# Fitting an Antibody to a Charged Helical Surface

A surface crowded with charges poses a chemical problem: polar groups that give up water on binding need new partners, while the nonpolar patches between them need covering. The site studied here, on a GntR family transcriptional regulator from Bacillaceae, mixed acidic, basic and hydrophobic side chains across helices and adjoining loops. The binder was an antibody Fv.

Target sequence: MVENNKMSAFEVTYEKIRDMIFNGELSNGQKITETKLAEQLGVSRTPIREAIKRLEQEKLIAENRVANPTDRDYQNIFEMRILIEKYAIVKAVQFFTDSDVEEMERLVEIGYSGTKEETMEANKAFHERIVAATKNDVMIDYFNQMQSIIYLFRKTVLHYKRPGLIDEHKAIVDAIKDRDASRAERLIEEHLQADLDFALYYLRK

Starting binder: VH: QVQLVQSGAEVKKPGASVKVSCKASGYINKFFQIHWVRQAPGQGLEWMGRIQFSSGDTKYAPRLQDRVTMTRDTSTSTVYMELSSLRSEDTAVYYCASNAYSLKYWGQGTTVTVSS VL: DVVMTQSPLSLPVTLGQPASISCKSSQSLLNDYGNSFLNWFQQRPGQSPRRLIYQVSKRDPGVPDRFSGSGSGTDFTLKISRVEAEDVGVYYCLQVVEGIILFGQGTRLEIK

Co-folded model of the target and the binder:
């Protein structure tokens, strides 16, 4: 009767395993065993197998192991993010309604005030909404795959919080609100480059 | 925009429980939170806790965590706040408020009176 | 524990004159990213609170420009450049610490 009751056993199982990967209960490179996961989660192997298949499509699992992407993979993903998000933010400046801007401001507020998990989810959603402004399903799908891999790395870099990150998001929203495409494009590129530089510094230590 | 409509006034005896509802209309997404804030007569605002609408995750004020429970019904876009073991000092107007932590939208308030 | 302290608690003001309300925290409230976050609310008699100022200094739509917010670190200020009769009510500051919302005690603004 509630909207959560529409989630299948597959969807519940998928989200649990995904969350185990992101919180480190399943380590990067760890071998995935369907039987152990079925026992641990108290479900049959069928929803486990289907959840693993989806995680493989999303590149979070490869060759029966949790993905272990390299810092080169991260660097390559950020090159692609910069290209996509610079293009997408111009569309956001053009097409965002006042309601869209209000939602972006909400994500910034969560970044300032939320728990660690809430902040991570809001940061992810911030960039997803910008790319969604393109209304290009192919671009959105590729972007979402890249975000899954970046989210996997965030566990490693979460101990090193980059100063000013949320202020950068605020400035980007202000540029969108002001309909200033040139400023928005510059700010998103600078933001993504700063995130990349920060992550590479701590991943290489 | 978001509108929040609360249930009507309640009168309770000490030791009872009260359950106040807050129905949201407008845009609801996975980041939508409902916060509860109460105000005793002549006093300031006291945050009680919040519930994340999509997941049902809660965080309660430490002073109240043993007595407060928040739940939601996604099919009706309604959040409930239940306060147990009522005392006379729980007499207050209870507000729900939303838009994450900045509390942009407020319900009309629900007066709860605890008297013997 | 962090305490938010407002002063004054009672503020009688002559119409057309300025008003200033202080909100101080017992310790610096920078979040994990080195940011501070403070909102101001107005509660008119018999009404729910209304947000006036967010992110220290930004006015909500429909809030007159005679309201301004400023501050950093532990000290924040709400100013009203010229008080009008409609400004009567109680003013609260709000901050968030580790996912917990903290309100100041409130400042009651009244017309002399």
């Amino acid at each position: 009767m509630v909207e959560n009751n529409k989630m299948s056993a597959f969807e519940v199982t998928y989200e649990k395993i995904r969350d185990m990967i992101f919180n480190g209960e399943l380590s990067n490179g760890q071998k995935i065993t369907e039987t152990k996961l079925a026992e641990q989660l108290g479900v049959s192997r069928t929803p486990i197998r289907e959840a693993i298949k989806r995680l493989e499509q999303e590149k979070l699992i490869a060759e029966n192991r949790v993905a272990n992407p390299t810092d080169r993979d991260y660097q390559n993903i950020f090159e692609m993010r910069i290209l996509i998000e610079k293009y997408a933010i111009v569309k956001a400046v053009q097409f965002f309604t006042d309601s869209d801007v209000e939602e972006m401001e909400r994500l910034v507020e969560i970044g300032y005030s939320g728990t660690k998990e809430e902040t991570m989810e809001a940061n992810k959603a911030f960039h997803e909404r910008i790319v969604a402004a393109t209304k290009n399903d192919v671009m959105i799908d590729y972007f979402n795959q890249m975000q899954s891999i970046i989210y996997l790395f965030r566990k490693t870099v979460l101990h090193y919080k980059r100063p000013g990150l949320i202020d950068e998001h605020k400035a980007i929203v202000d540029a969108i609100k002001d309909r200033d495409a040139s400023r928005a494009e510059r700010l998103i590129e600078e933001h993504l480059q700063a995130d990349l530089d920060f992550a590479l510094y701590y991943l290489r230590k | 925009q978001v509108q929040l409509v609360q249930s009507g006034a309640e009168v309770k005896k000490p030791g009872a429980s009260v359950k106040v509802s807050c129905k949201a209309s407008g845009y609801i997404n996975k980041f939508f939170q409902i916060h509860w804030v109460r105000q005793a007569p002549g006093q300031g605002l006291e945050w009680m806790g919040r519930i994340q609408f999509s997941s049902g995750d809660t965080k309660y004020a430490p002073r109240l965590q043993d007595r407060v429970t928040m739940t939601r019904d996604t099919s009706t876009s309604t959040v409930y706040m239940e306060l147990s073991s009522l005392r006379s000092e729980d007499t207050a107007v209870y507000y729900c408020a939303s838009n994450a932590y900045s509390l942009k939208y407020w319900g009309q308030g629900t007066t709860v009176t605890v008297s013997s | 524990d962090v305490v938010m302290t407002q002063s004054p608690l009672s503020l009688p003001v002559t119409l057309g004159q300025p008003a200033s309300i202080s909100c101080k925290s017992s310790q610096s409230l920078l979040n994990d990213y080195g940011n501070s976050f403070l909102n101001w609310f107005q509660q008119r008699p018999g009404q729910s609170p209304r947000r006036l100022i967010y992110q220290v200094s930004k006015r909500d739509p429909g809030v007159p420009d005679r309201f301004s917010g400023s501050g950093s670190g532990t000290d924040f200020t709400l100013k009203i450049s010229r008080v009008e009769a409609e400004d009567v009510g109680v003013y609260y500051c709000l901050q968030v610490v580790e996912g917990i919302i903290l309100f100041g005690q409130g400042t009651r603004l009244e017309i002399k």

All structures and binding outcomes came from modeled complexes, and none was measured. Binder residues are marked HC (heavy chain) or LC (light chain) and numbered sequentially along each chain; unmarked residues belong to the target. Each design was built on and compared with the best so far, called the reference.

## Design 1: HC Y101F and LC N35Y

HC Tyr101, in CDR-H3, lay against Ser113 and Gly114 and hydrogen-bonded to Glu118. LC Asn35, in CDR-L1, touched Tyr112 and hydrogen-bonded to Asp167. Swapping both was predicted to weaken binding greatly, and the start remained the reference. No reliable pose emerged. The missing HC hydroxyl or the added LC bulk could have been responsible.

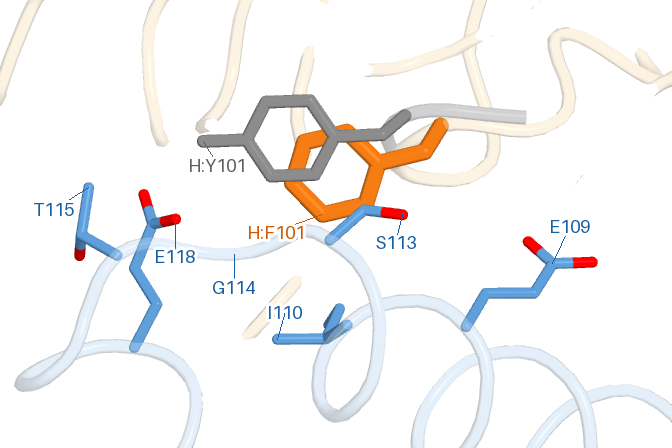
HC Y101F near Ser113, Gly114 and Glu118, with the old side chain gray, the new one orange and target residues blue. The close-ups each come from a single predicted structure, whose polar contacts are dashed; the description keeps to bonds found in a majority of the models.

## Design 2: HC F32Y and HC S102R

HC Phe32, in CDR-H1, grazed Arg106, while HC Ser102, in CDR-H3, hydrogen-bonded to Glu109. Computed binding fell sharply, and the swaps were dropped. The complex could not be modeled with confidence. Arginine might have been too long for the serine's place, or repelled by Arg106, but neither swap was tested alone.

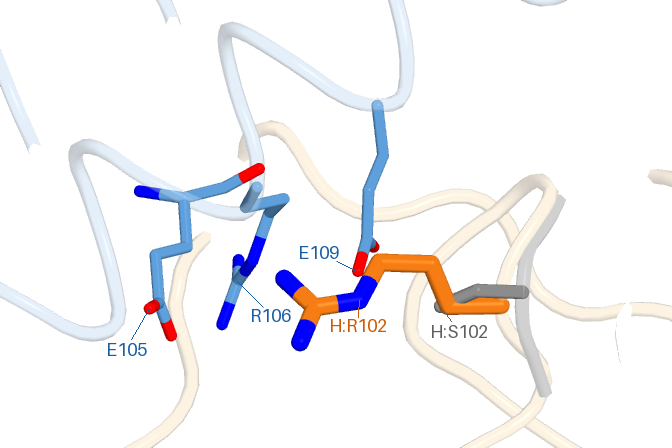
HC S102R, laid onto the earlier pose, near Glu105, Arg106 and Glu109.

## Design 3: LC K58D

LC Lys58, in CDR-L2, formed a salt bridge with Asp174 but also sat near the positive Lys170. Reversing its charge was predicted to strengthen binding, and this design became the reference. LC Asp58 paired with Lys170. Turning that repulsion into attraction apparently outweighed losing the original bridge.

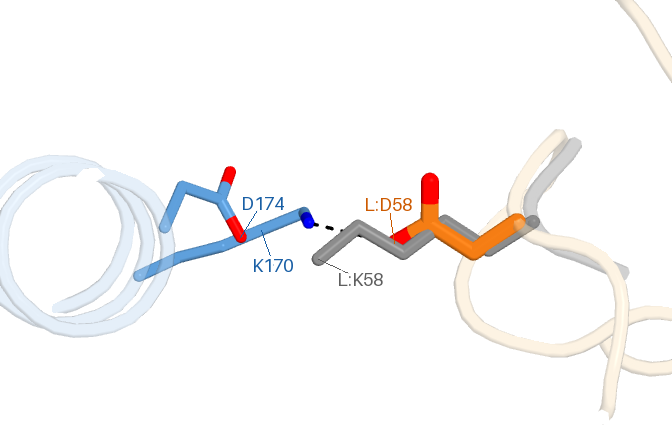
LC K58D beside Lys170 and Asp174.

## Design 4: HC F31I and HC S102W

HC Phe31, in CDR-H1, covered a largely nonpolar patch formed by Leu107, Ile110, Glu121, Ala122 and Ala125. HC Ser102 bonded to Glu109. The double swap underperformed badly in silico and was discarded. With no dependable pose, the cause was uncertain: isoleucine may have covered the patch poorly, or tryptophan may have crowded Glu109.

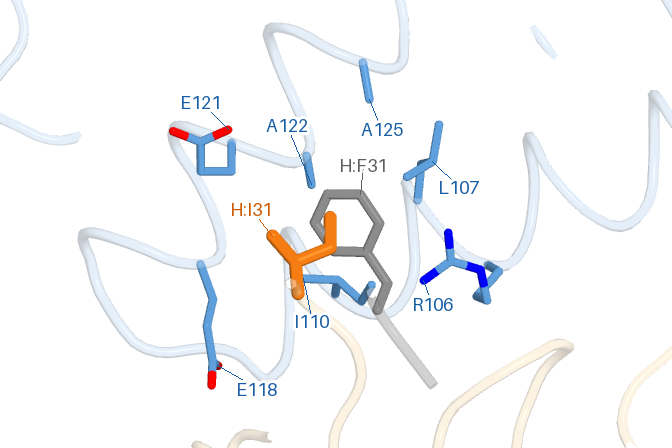
HC F31I near Leu107, Ile110, Glu121, Ala122 and Ala125.

## Design 5: LC N35S

LC Asn35 rested on Tyr112 and hydrogen-bonded to Asp167. With serine there, computed binding was essentially unchanged, so the reference stood. LC Ser35 kept the Tyr112 contact but lost the hydrogen bond, suggesting that this bond contributed little.

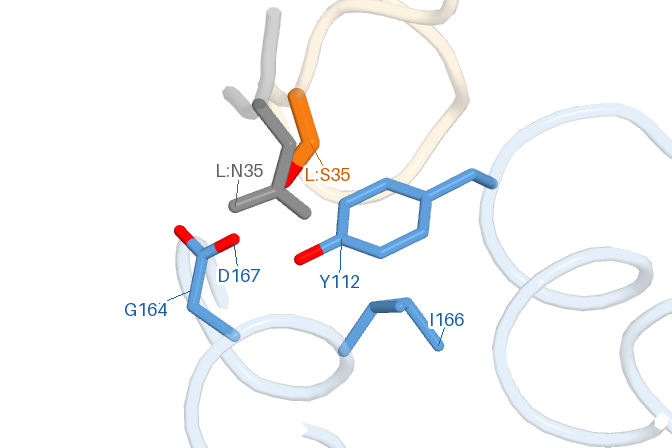
LC N35S near Tyr112 and Asp167.

## Design 6: HC Q33L and LC F37S

HC Gln33, in CDR-H1, hydrogen-bonded to Glu118, and LC Phe37, in CDR-L1, pressed against Tyr112 and Ser113. Together the swaps outperformed the reference in silico, and both were carried forward.

HC Leu33 only brushed Glu118, while LC Ser37 hydrogen-bonded to Ser113. Elsewhere, LC Asn31 gained a bond to the Gly111 backbone, LC Asp32 paired with Lys116, and LC Tyr54 met Lys170. The HC Ser102 bond to Glu109 and the HC Lys104 bridge to Glu102 disappeared. Removing the ring may have let the light chain settle differently, although neither swap could be credited alone.

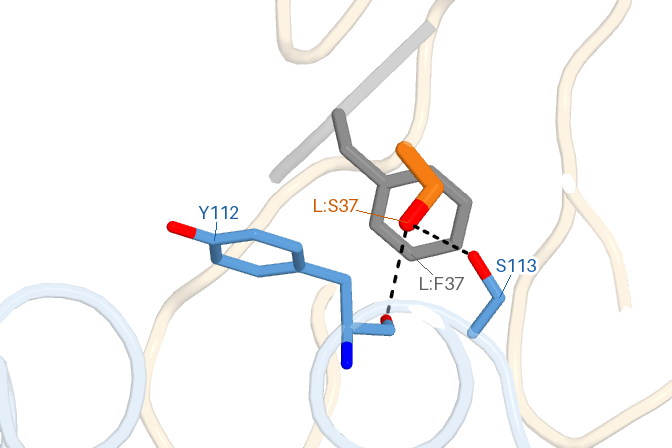
LC F37S near Tyr112 and Ser113, with the old binder laid onto the new pose.

## Design 7: LC V97I

LC Val97, in CDR-L3, made only glancing contact with Ser113. Isoleucine was expected neither to help nor to hurt, and it was not kept. It found no steady partner, and HC Tyr101 stopped packing against Glu118. The extra carbon probably had nothing useful to cover.

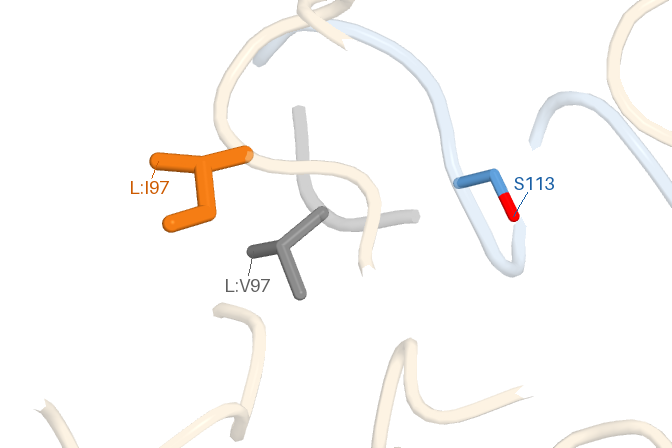
LC V97I near Ser113.

## Design 8: LC G99R

LC Gly99, in CDR-L3, shared a backbone hydrogen bond with Ser113. Arginine was predicted to weaken binding severely and was rejected. No trustworthy pose resulted, but this single swap pointed to a need for glycine, which permits close approach and backbone angles that other residues disfavor.

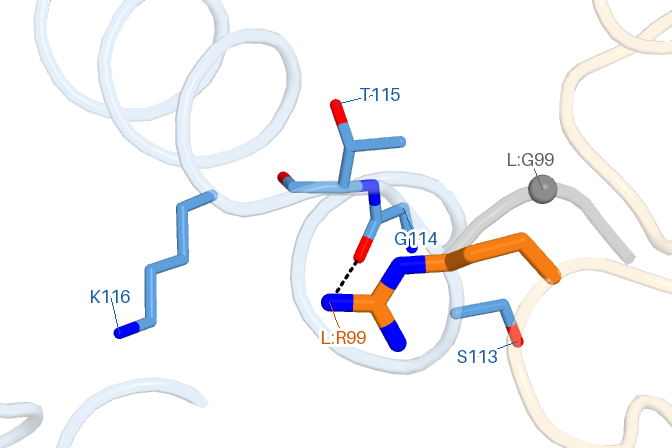
LC G99R near Ser113, Gly114, Thr115 and Lys116.

## Design 9: LC E98Y

LC Glu98, also in CDR-L3, lay against Lys116 and formed a salt bridge with it. Tyrosine performed about equally in silico, leaving the reference in place. It still touched Lys116 and made backbone hydrogen bonds with Ser113 and Gly114, while HC Asn29 lost its bond to Arg106. Gains and losses seemed to cancel.

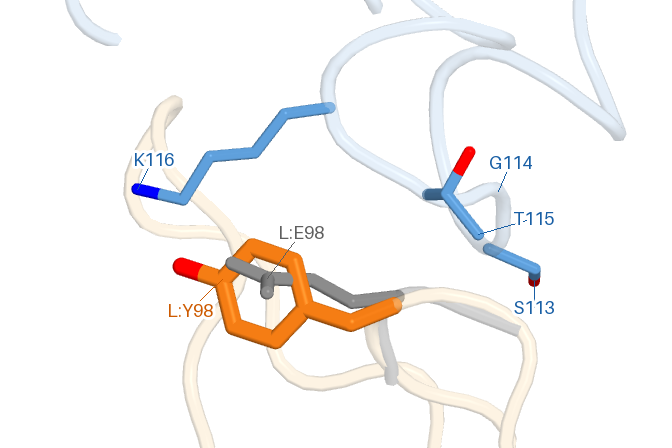
LC E98Y near Ser113, Gly114 and Lys116.

## Design 10: HC Y101W

HC Tyr101 contacted Ser113, Gly114 and Glu118, donating a hydrogen bond to the glutamate. Computed binding went down with tryptophan, so tyrosine stayed.

The new ring preserved those contacts. However, HC Asn29 lost its bond to Arg106, LC Glu98 no longer packed against Lys116, and HC Ser102 traded packing on Glu109 for a hydrogen bond. The larger ring may have shifted the surrounding interface.

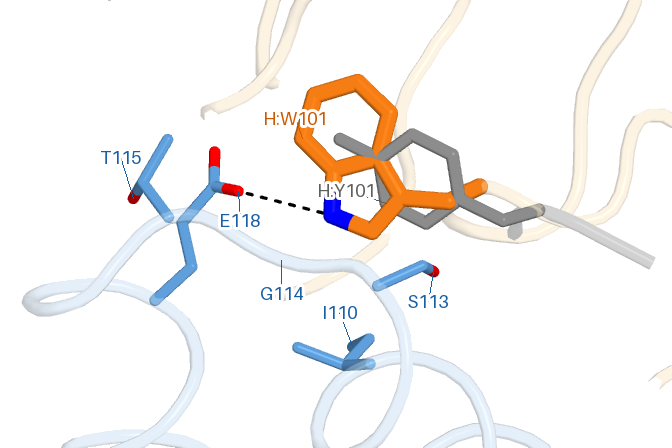
HC Y101W near Ser113, Gly114 and Glu118.

## Design 11: HC Y27Q

HC Tyr27, in CDR-H1, lightly touched Glu103, Arg106 and Arg129. Glutamine left predicted binding about the same and was not adopted. It hydrogen-bonded to Ser99, while LC Tyr54 lost contact with Lys170. A bond at this edge was probably worth little, since water could serve as well.

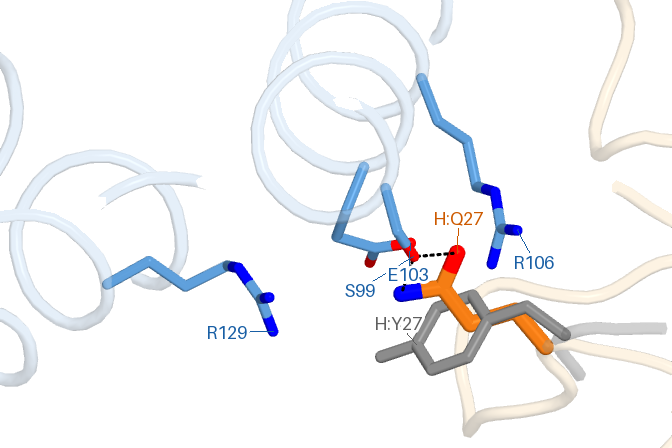
HC Y27Q near Ser99, Glu103, Arg106 and Arg129.

## Design 12: HC R50K, HC Y101M, HC S102P and LC Y54L

HC Arg50, in CDR-H2, and HC Tyr101 both bonded to Glu118. HC Ser102 touched Glu109, and the framework residue LC Tyr54 rested on Lys170. The combination was expected to hurt binding greatly and was abandoned. Modeling gave no convincing pose. Altering both partners of Glu118 was a plausible cause, as was proline distorting CDR-H3, but the effects could not be separated.

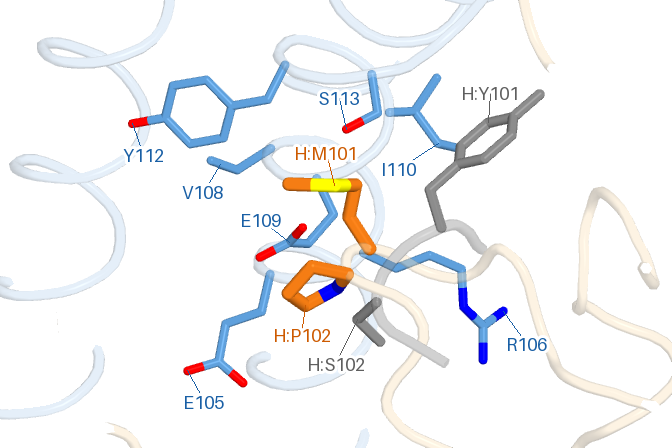
HC Y101M and HC S102P, laid onto the earlier pose, near Glu109, Ile110 and Ser113.

## Design 13: HC Y27L

HC Tyr27, with its faint contacts to Glu103, Arg106 and Arg129, was swapped this time for leucine. Computed binding held level, and the reference was retained. Leucine skimmed Ser99 and Arg106; HC Ser102 regained its bond to Glu109, and LC Tyr54 left Lys170. With aromatic, polar and aliphatic residues performing alike, the position appeared peripheral.

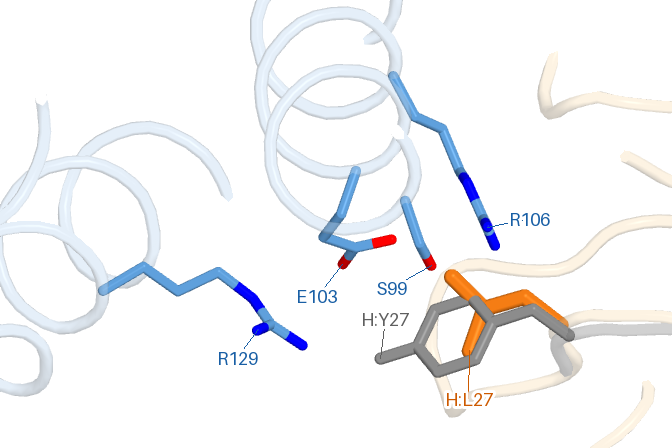
HC Y27L near Ser99, Glu103, Arg106 and Arg129.

## Design 14: HC Q52M, HC S55N, LC N35S and LC V96G

HC Gln52 and HC Ser55, in CDR-H2, had no steady target contacts. LC Asn35 now touched only Tyr112, and LC Val96, in CDR-L3, lay against Ser113. These swaps were predicted to strengthen binding, giving a new reference.

HC Met52 packed against Glu118, while HC Asn55 remained unengaged. LC Ser35 kept Tyr112 and bonded to Asp167, and the LC Gly96 backbone bonded to Ser113. The HC Ser102 bond to Glu109 and the HC Lys104 bridge to Glu102 returned, and LC Ser37 met Tyr112. Packing was lost between LC Tyr54 and Lys170, LC Gln55 and Tyr112, and LC Glu98 and Lys116.

Smaller LC side chains may have allowed a closer fit. No swap could claim the gain, however, and LC N35S alone had been neutral in an earlier background.

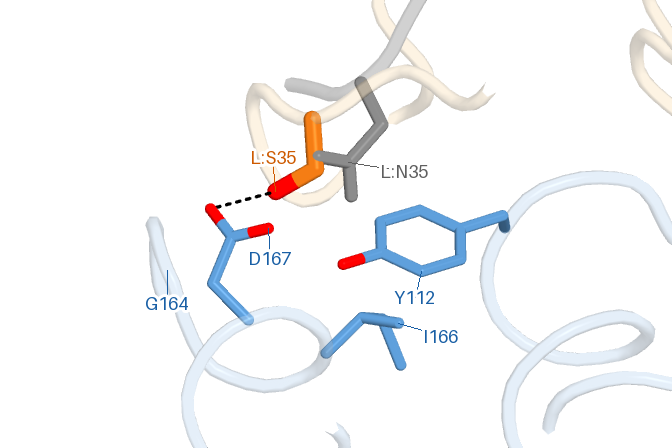
LC N35S near Tyr112 and Asp167.

## What the predictions favored

Design 14 was the best overall, carrying HC Q33L, Q52M and S55N with LC N35S, F37S, K58D and V96G. It far outperformed the start in silico, although its modeled interface was only moderately confident.

Final binder: VH: QVQLVQSGAEVKKPGASVKVSCKASGYINKFFLIHWVRQAPGQGLEWMGRIMFSNGDTKYAPRLQDRVTMTRDTSTSTVYMELSSLRSEDTAVYYCASNAYSLKYWGQGTTVTVSS VL: DVVMTQSPLSLPVTLGQPASISCKSSQSLLNDYGSSSLNWFQQRPGQSPRRLIYQVSDRDPGVPDRFSGSGSGTDFTLKISRVEAEDVGVYYCLQGVEGIILFGQGTRLEIK

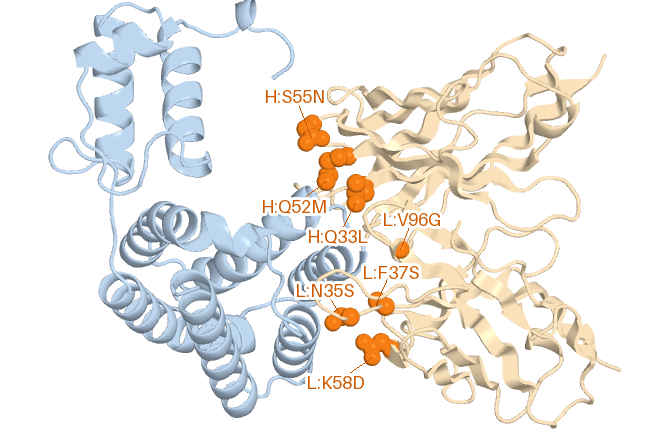
The final complex, with the target pale blue, the binder pale orange and side chains that differ from the start as orange spheres.

The predictions favored an aromatic and polar core: HC Phe31 over the patch around Leu107 and Ile110, HC Tyr101 and HC Arg50 bonding to Glu118, and a small hydroxyl-bearing HC Ser102 at Glu109. Of these, only HC Tyr101 was swapped alone. LC Tyr33, never varied, anchored the light chain against Lys161, Leu165 and Ile166.

Charges were best matched locally, with LC Asp58 facing Lys170, LC Arg51 facing Glu109 and HC Lys104 facing Glu102. Around Tyr112 and Ser113, the favored design used serine at LC 35 and 37 and glycine at LC 96 and 99, leaving room for backbone hydrogen bonds. HC 27, LC 97 and LC 98 tolerated the swaps tried without benefiting.

The changes to avoid, by these predictions, were lysine at LC 58, arginine at LC 99 and tryptophan at HC 101. Bulky residues or proline at HC 102 were also suspect, though they appeared only alongside other swaps.